# Redesigning a minibinder against glutaredoxin 1

The target was glutaredoxin 1 from Halomonas.

Target sequence: MLLAKASQLRHNGRNFLLKAYYFKGALPMFVVIFGRMSCPFCVRAKQLADHLESTGKIEGYRYVDMPTEGVTKEDIAKTAGKPIHTVPQIFVDQQHIGGFTEFDHYVRNKQLLAS

Starting binder sequence: QSEFDKDFRVEIILRVPGGVVKESFTLSMKPFKNNPGLAEELIKRLVEYFLEKSGKVDFDKMSLEEAEKLAEKIKRKMKEIYEDKQVKALLAQ

Folding the sequences together gives this model.
Amino acid sequence: MLLAKASQLRHNGRNFLLKAYYFKGALPMFVVIFGRMSCPFCVRAKQLADHLESTGKIEGYRYVDMPTEGVTKEDIAKTAGKPIHTVPQIFVDQQHIGGFTEFDHYVRNKQLLAS
Amino acid sequence: QSEFDKDFRVEIILRVPGGVVKESFTLSMKPFKNNPGLAEELIKRLVEYFLEKSGKVDFDKMSLEEAEKLAEKIKRKMKEIYEDKQVKALLAQ
């Protein structure tokens, strides 16, 4: 597909190369946190995700500041398939995990803090 | 098994007189399984960004330290593009 085309992309002949190839390691984990900066549990969720990224346990995360980015609890509820009443709300690899307590439990259950 | 069950390692390689600099990240297509158009937009955006950057920079006059900083900036931008598309795919479900 388009990514396979990018696997051979070379521009400026000698100086800048973009390669893409099959990755067979553990599945990358990507975390999305919906919240706001005034919420202490949202800050804690962001700090946890930041730590996981810095130690290589997740590939990356996105903190979505709901007021700044125009995302409502209704938008999240549609994606989660259930009503949303609190922040933060965390998704891992597109799966709704819940709030901070559920995210912390998920991380510990996956043993992502042990090394 | 579909194309969207595949994960890719993306490498960014800069060659300058002082040496070769490499950065990398993993790109999963799974978030786009239900939104293949977003996957195509992502790849198009990444290729366009790569071409834009390769055409704007004189790598023959760049120090190794400058290349290291540029490679990290390119990686950060490409990851940002990828992450923004993942959030869009999530909210489109």

Every structure and binding outcome here was predicted by computation, and none was measured.

## D7P

Our first replacement, D7P in a binder loop, was predicted to be favorable for binding. Like aspartate, proline made a backbone hydrogen bond with target F23, but it traded contact with target P28 for G25, A26 and L27. Its ring may have steadied the binder against this target loop. The mutant became the running best.

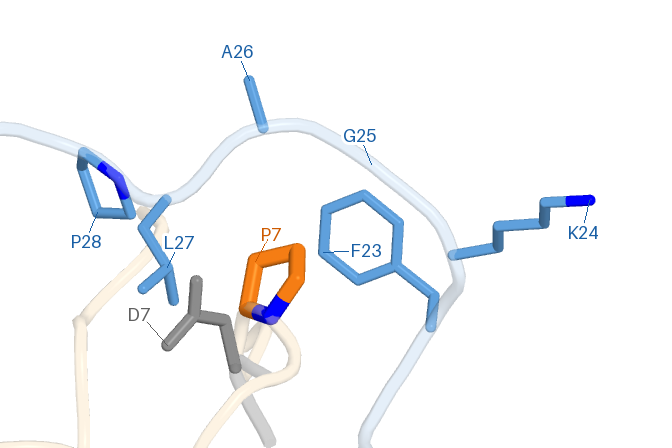
D7P beside target F23 through P28, with the old side chain gray, the new one orange and the target blue. Dashes in these pictures mark polar contacts in a single prediction; the text counts only contacts that most of the models share.

## R15E + D84R

Per the model, R15E + D84R probably lowered affinity sharply. On the binder's first strand, E15 lost arginine's backbone hydrogen bond with target N15. On its second helix, D84 had formed a salt bridge with target R62, whereas R84 put two positive charges together. Either could have hurt, and neither was kept.

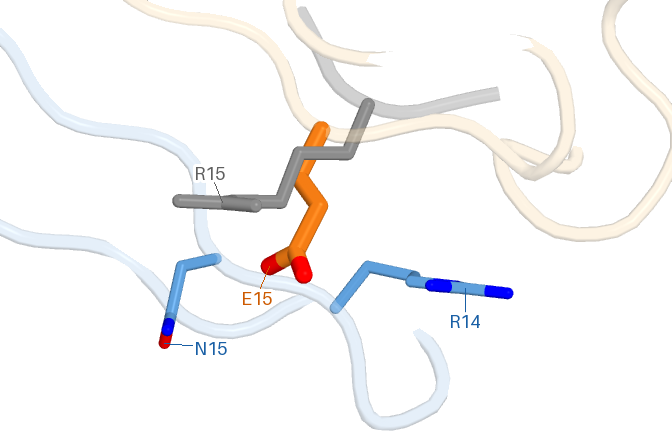
R15E beside target R14 and N15.

## F8L + L90F

F8L + L90F seemed to diminish predicted affinity greatly. Binder L8 retained the strand's contacts with target A20, Y21 and Y22. On the second helix, F90 lost leucine's contact with target V32 and its backbone hydrogen bond to target T79. Perhaps the ring fitted poorly, although this discarded pair did not isolate it.

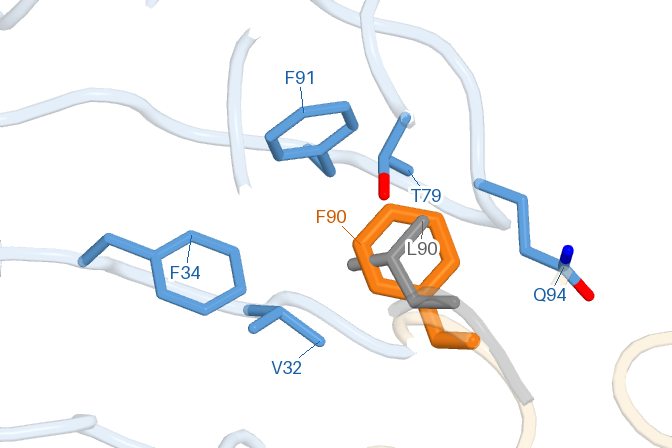
L90F among target V32, F34, T79, F91 and Q94.

## R9K + I13E + R15K + I43V

This mutant was computed to be about neutral for binding. The three strand positions kept their backbone hydrogen bonds with target Y21, L17 and N15, and binder V43, in the first helix, still touched target L3. Preserved strand pairing may explain why losing contacts with target K19 and R14 mattered little. The running best stood.

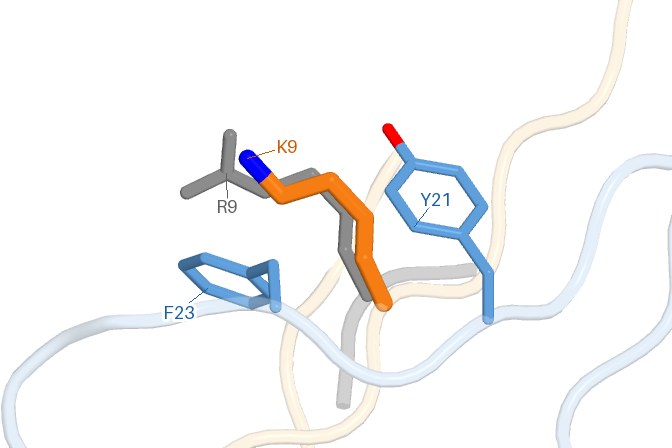
R9K beside target Y21 and F23.

## E83R + L90V

According to the model, E83R + L90V probably boosted affinity. Consider the charges along the second helix: binder E83 had sat near the equally negative target E53, and arginine turned that encounter into a salt bridge. Binder V90, though smaller than leucine, still reached hydrophobic target V32, F34 and F91. The charge reversal was a plausible cause, but the two came together, and both joined D7P in the running best.

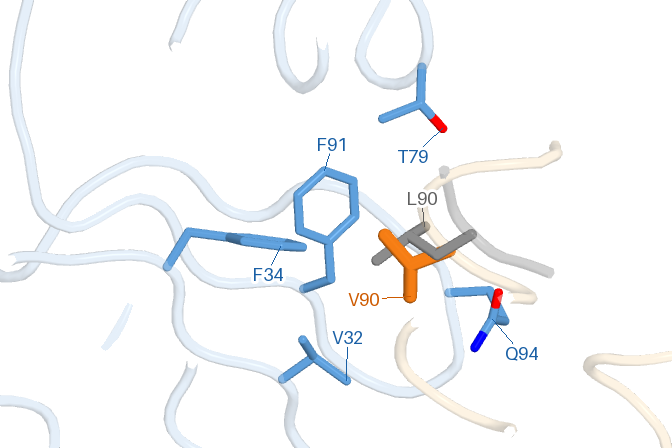
L90V among target V32, F34, T79, F91 and Q94.

## F4L + E11D + V90S + Q93A

These replacements appeared to diminish modelled affinity severely and were dropped. The binder could not be placed reliably, leaving us only the old contacts. Binder E11 had hydrogen-bonded to target Y21, Q93 had done so to target T79 and Q94, and V90 had covered hydrophobic surface. Shorter side chains may have given up those interactions.

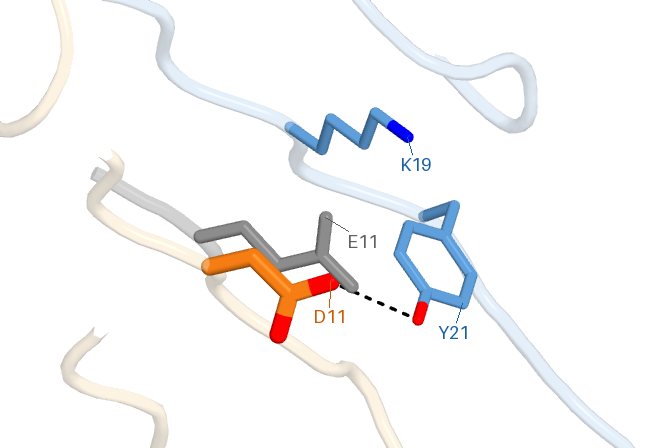
E11D with target K19 and Y21.

## R9K

R9K alone was predicted to be strongly unfavorable for binding and was set aside. Yet lysine kept arginine's backbone pairing with target Y21 and its contact with target F23. Elsewhere, binder R15 lost a hydrogen bond to the backbone of target R14. The contacts did not explain so large a drop, particularly as an earlier mutant had tolerated R9K.

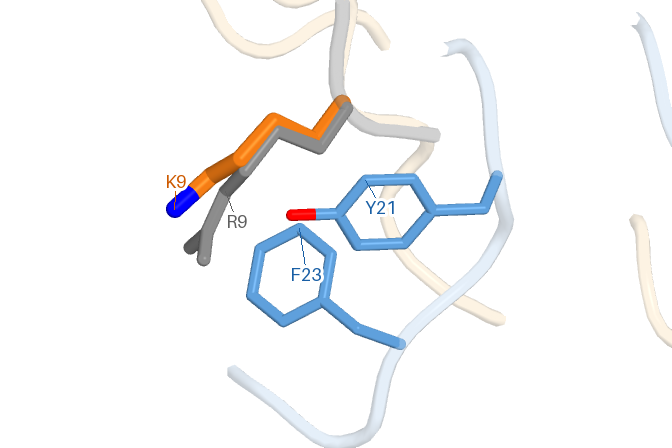
R9K alongside target Y21 and F23.

## V47A + S54V

Per the model, V47A + S54V probably lowered affinity. In the binder's first helix, V47 had rested against target L9, which alanine hardly reached, while position 54 touched target F16 either way. Thinner hydrophobic packing was one possible cause. The running best was unchanged.

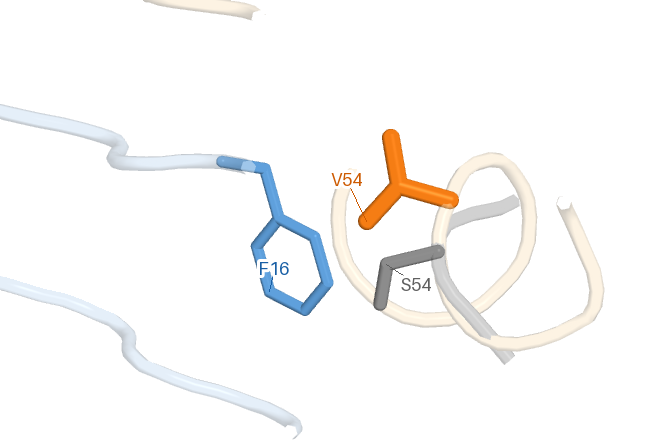
S54V beside target F16.

## F4Y + K30Y + E40L + Y82F

This mutant seemed to cut predicted affinity steeply and was not retained. Binder position 4 stayed peripheral, and loop position 30 shifted from target L27 to Q94. In the binder's helices, L40 lost contact with target L2, and F82 with target F30. No single loss could be blamed.

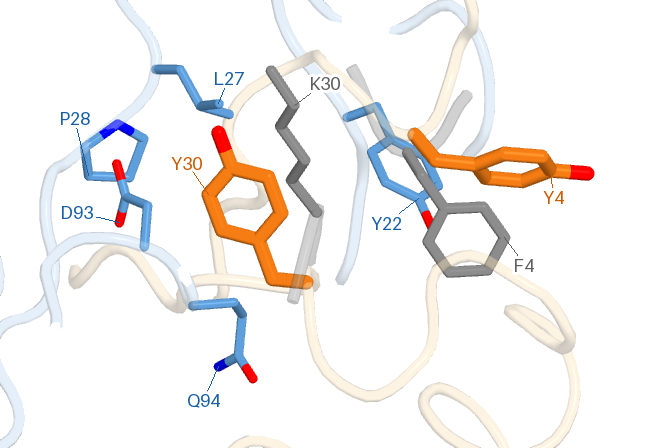
F4Y and K30Y with target Y22, L27, P28, D93 and Q94.

## E40Y

E40Y was essentially neutral for computed binding and was left behind. Both glutamate and tyrosine lay against target L2, suggesting that this first-helix position was undemanding.

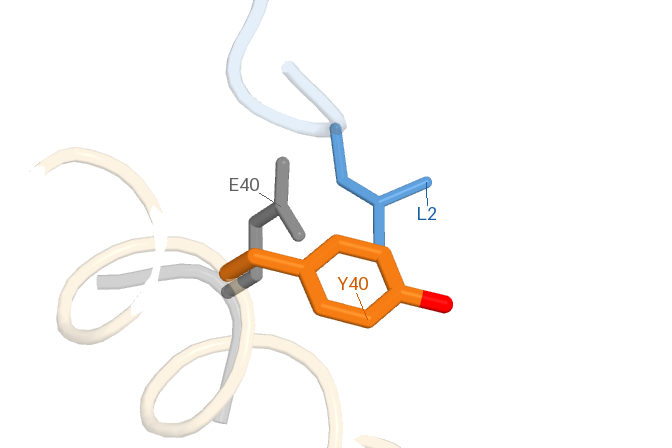
E40Y beside target L2.

## P7N + P31E + D60K + Q86R

In the model, these replacements probably reduced affinity. Binder N7 kept its backbone bond with target F23 but lost proline's contacts with target G25 and A26. Binder E31 brought negative charge near target D93, and K60 made no lasting contact. Binder R86 gained a salt bridge with target D93, apparently too little to compensate, so the running best held.

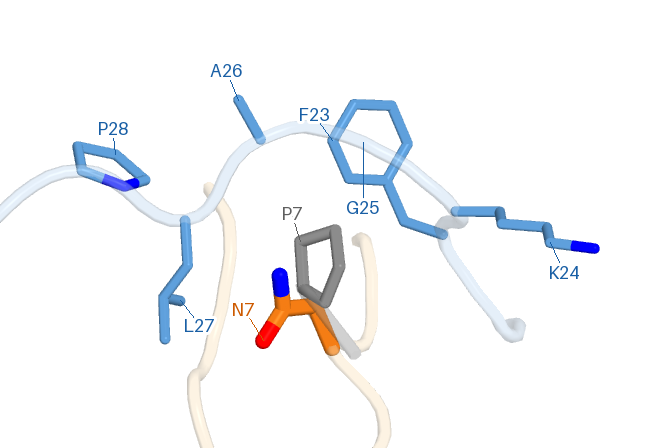
P7N beside target F23 through P28.

## F8K + R9F + A39W + V90W

This combination appeared to diminish predicted affinity drastically and was rejected. No dependable bound arrangement emerged. Binder F8 had lain against target A20, Y21 and Y22, and V90 against target V32, F34 and F91. Charge at the first site or bulk at the second might have been disruptive, though the other replacements could also have contributed.

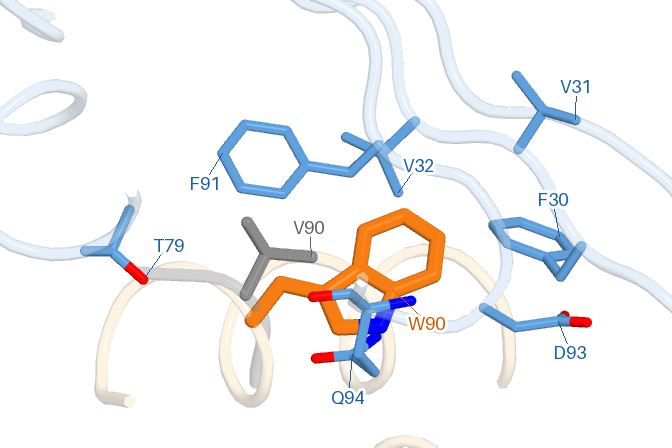
V90W, laid onto the earlier design's pose, near target F30, V32, T79, F91 and Q94.

## V90E

V90E was predicted to be highly unfavorable for binding. Glutamate retained the backbone hydrogen bond to target T79 but lost target V32, F34 and F91, and binder Q93 lost its hydrogen bonds to the target too. Here we had position 90 in isolation, and the likely lesson was that a charged group, costly to strip of water, did not suit this hydrophobic patch. Valine stayed.

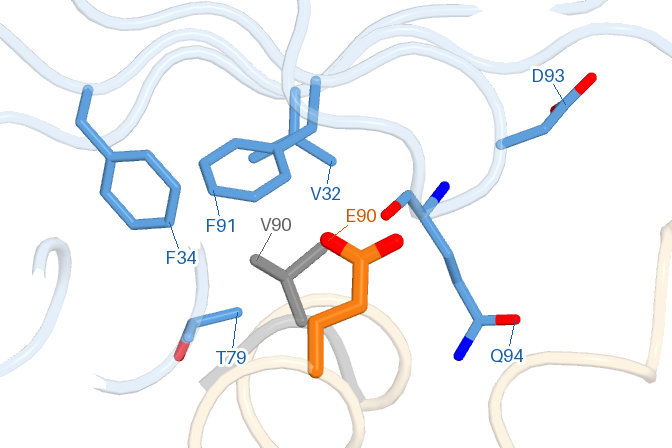
V90E with target V32, F34, T79, F91, D93 and Q94.

## R9K + A39R + S54T + D60E

Per the model, this mutant probably boosted affinity. The replaced binder residues offered little explanation: K9 and T54 kept their predecessors' contacts, R39 left target L2, and E60 only grazed target N15. Elsewhere, binder E11 gained a salt bridge with target K19, and binder K6 and L51 picked up target F23 and H11, respectively, which may have helped. All four entered the running best, including R9K, whose effect apparently depended on its company.

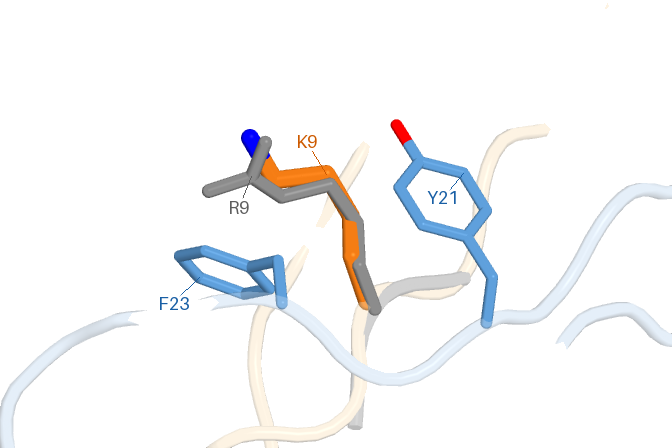
R9K next to target Y21 and F23.

## E11M + L14F + M78E + L91K

These replacements seemed to diminish computed affinity greatly and were discarded. The binder's placement became uncertain, so any explanation was tentative. Methionine could not reproduce binder E11's salt bridge with target K19. M78E put charge where the binder had met target L18, and L91K did so at target F34 and V71.

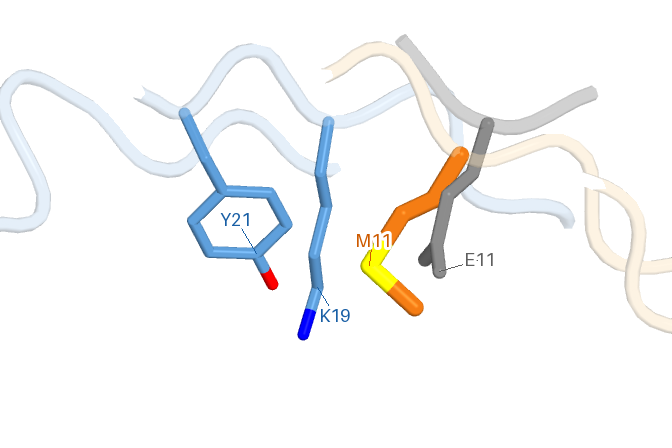
E11M with target K19 and Y21.

## V10L

V10L was predicted to be roughly neutral for binding. On the binder's first strand, valine had only brushed target L18, K19 and A20. Leucine settled against A20, but binder R15 lost a hydrogen bond to target N15, and binder K79 its salt bridge with target E59. Gains and losses may have cancelled, and V10 remained.

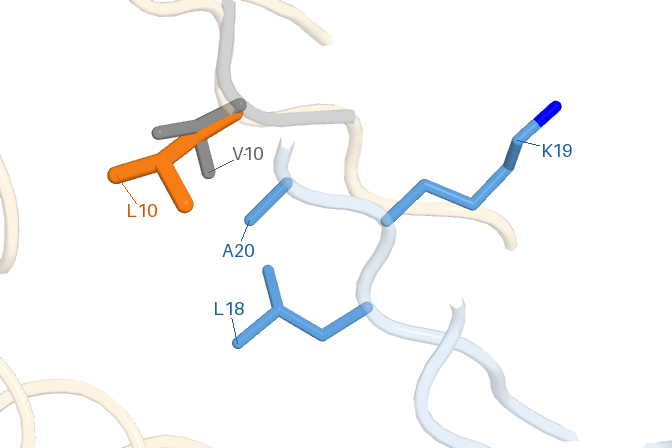
V10L beside target L18, K19 and A20.

## The final design and what the target favored

The overall best carried D7P + R9K + A39R + S54T + D60E + E83R + L90V. It was predicted to bind far better than the starting design, with a confidently modelled interface.

Final binder sequence: QSEFDKPFKVEIILRVPGGVVKESFTLSMKPFKNNPGLREELIKRLVEYFLEKTGKVDFEKMSLEEAEKLAEKIKRKMKEIYRDKQVKAVLAQ

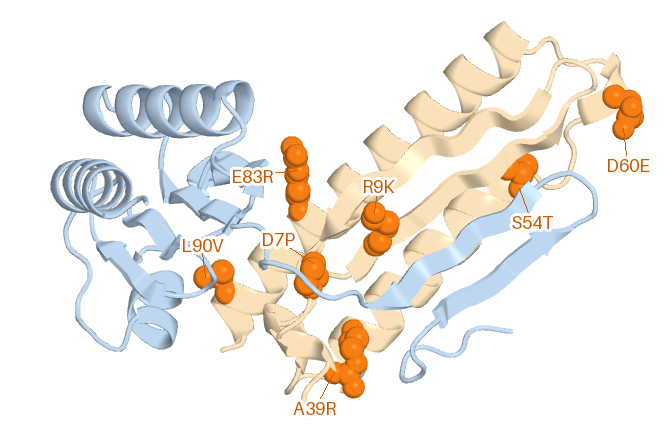
The final complex, with the target pale blue, the binder pale orange and side chains that differ from the start as orange spheres.

So what should we take away? First, the predictions favored an extended backbone pairing, from binder positions 7, 9, 11, 13 and 15 to target F23, Y21, K19, L17 and N15. Proline suited position 7, and glutamate at 11 engaged both target K19 and Y21. Hydrophobic binder residues F8, L14, V47, F50 and M78 supported this region.

Second, they favored complementary charges along the binder's second helix, with R83 facing target E53 and E59, and D84 facing target R62. Farther along, they favored aliphatic side chains at binder 87, 90 and 91, covering target V32, F34, V64, V71 and F91.

The clearest thing to avoid was negative charge at binder position 90. Less directly, mutants with several replacements argued against aromatic bulk there, like charges across the interface, and shrinking or charging the hydrophobic contacts. Finally, even a swap as mild as R9K needed judging in the sequence that carried it.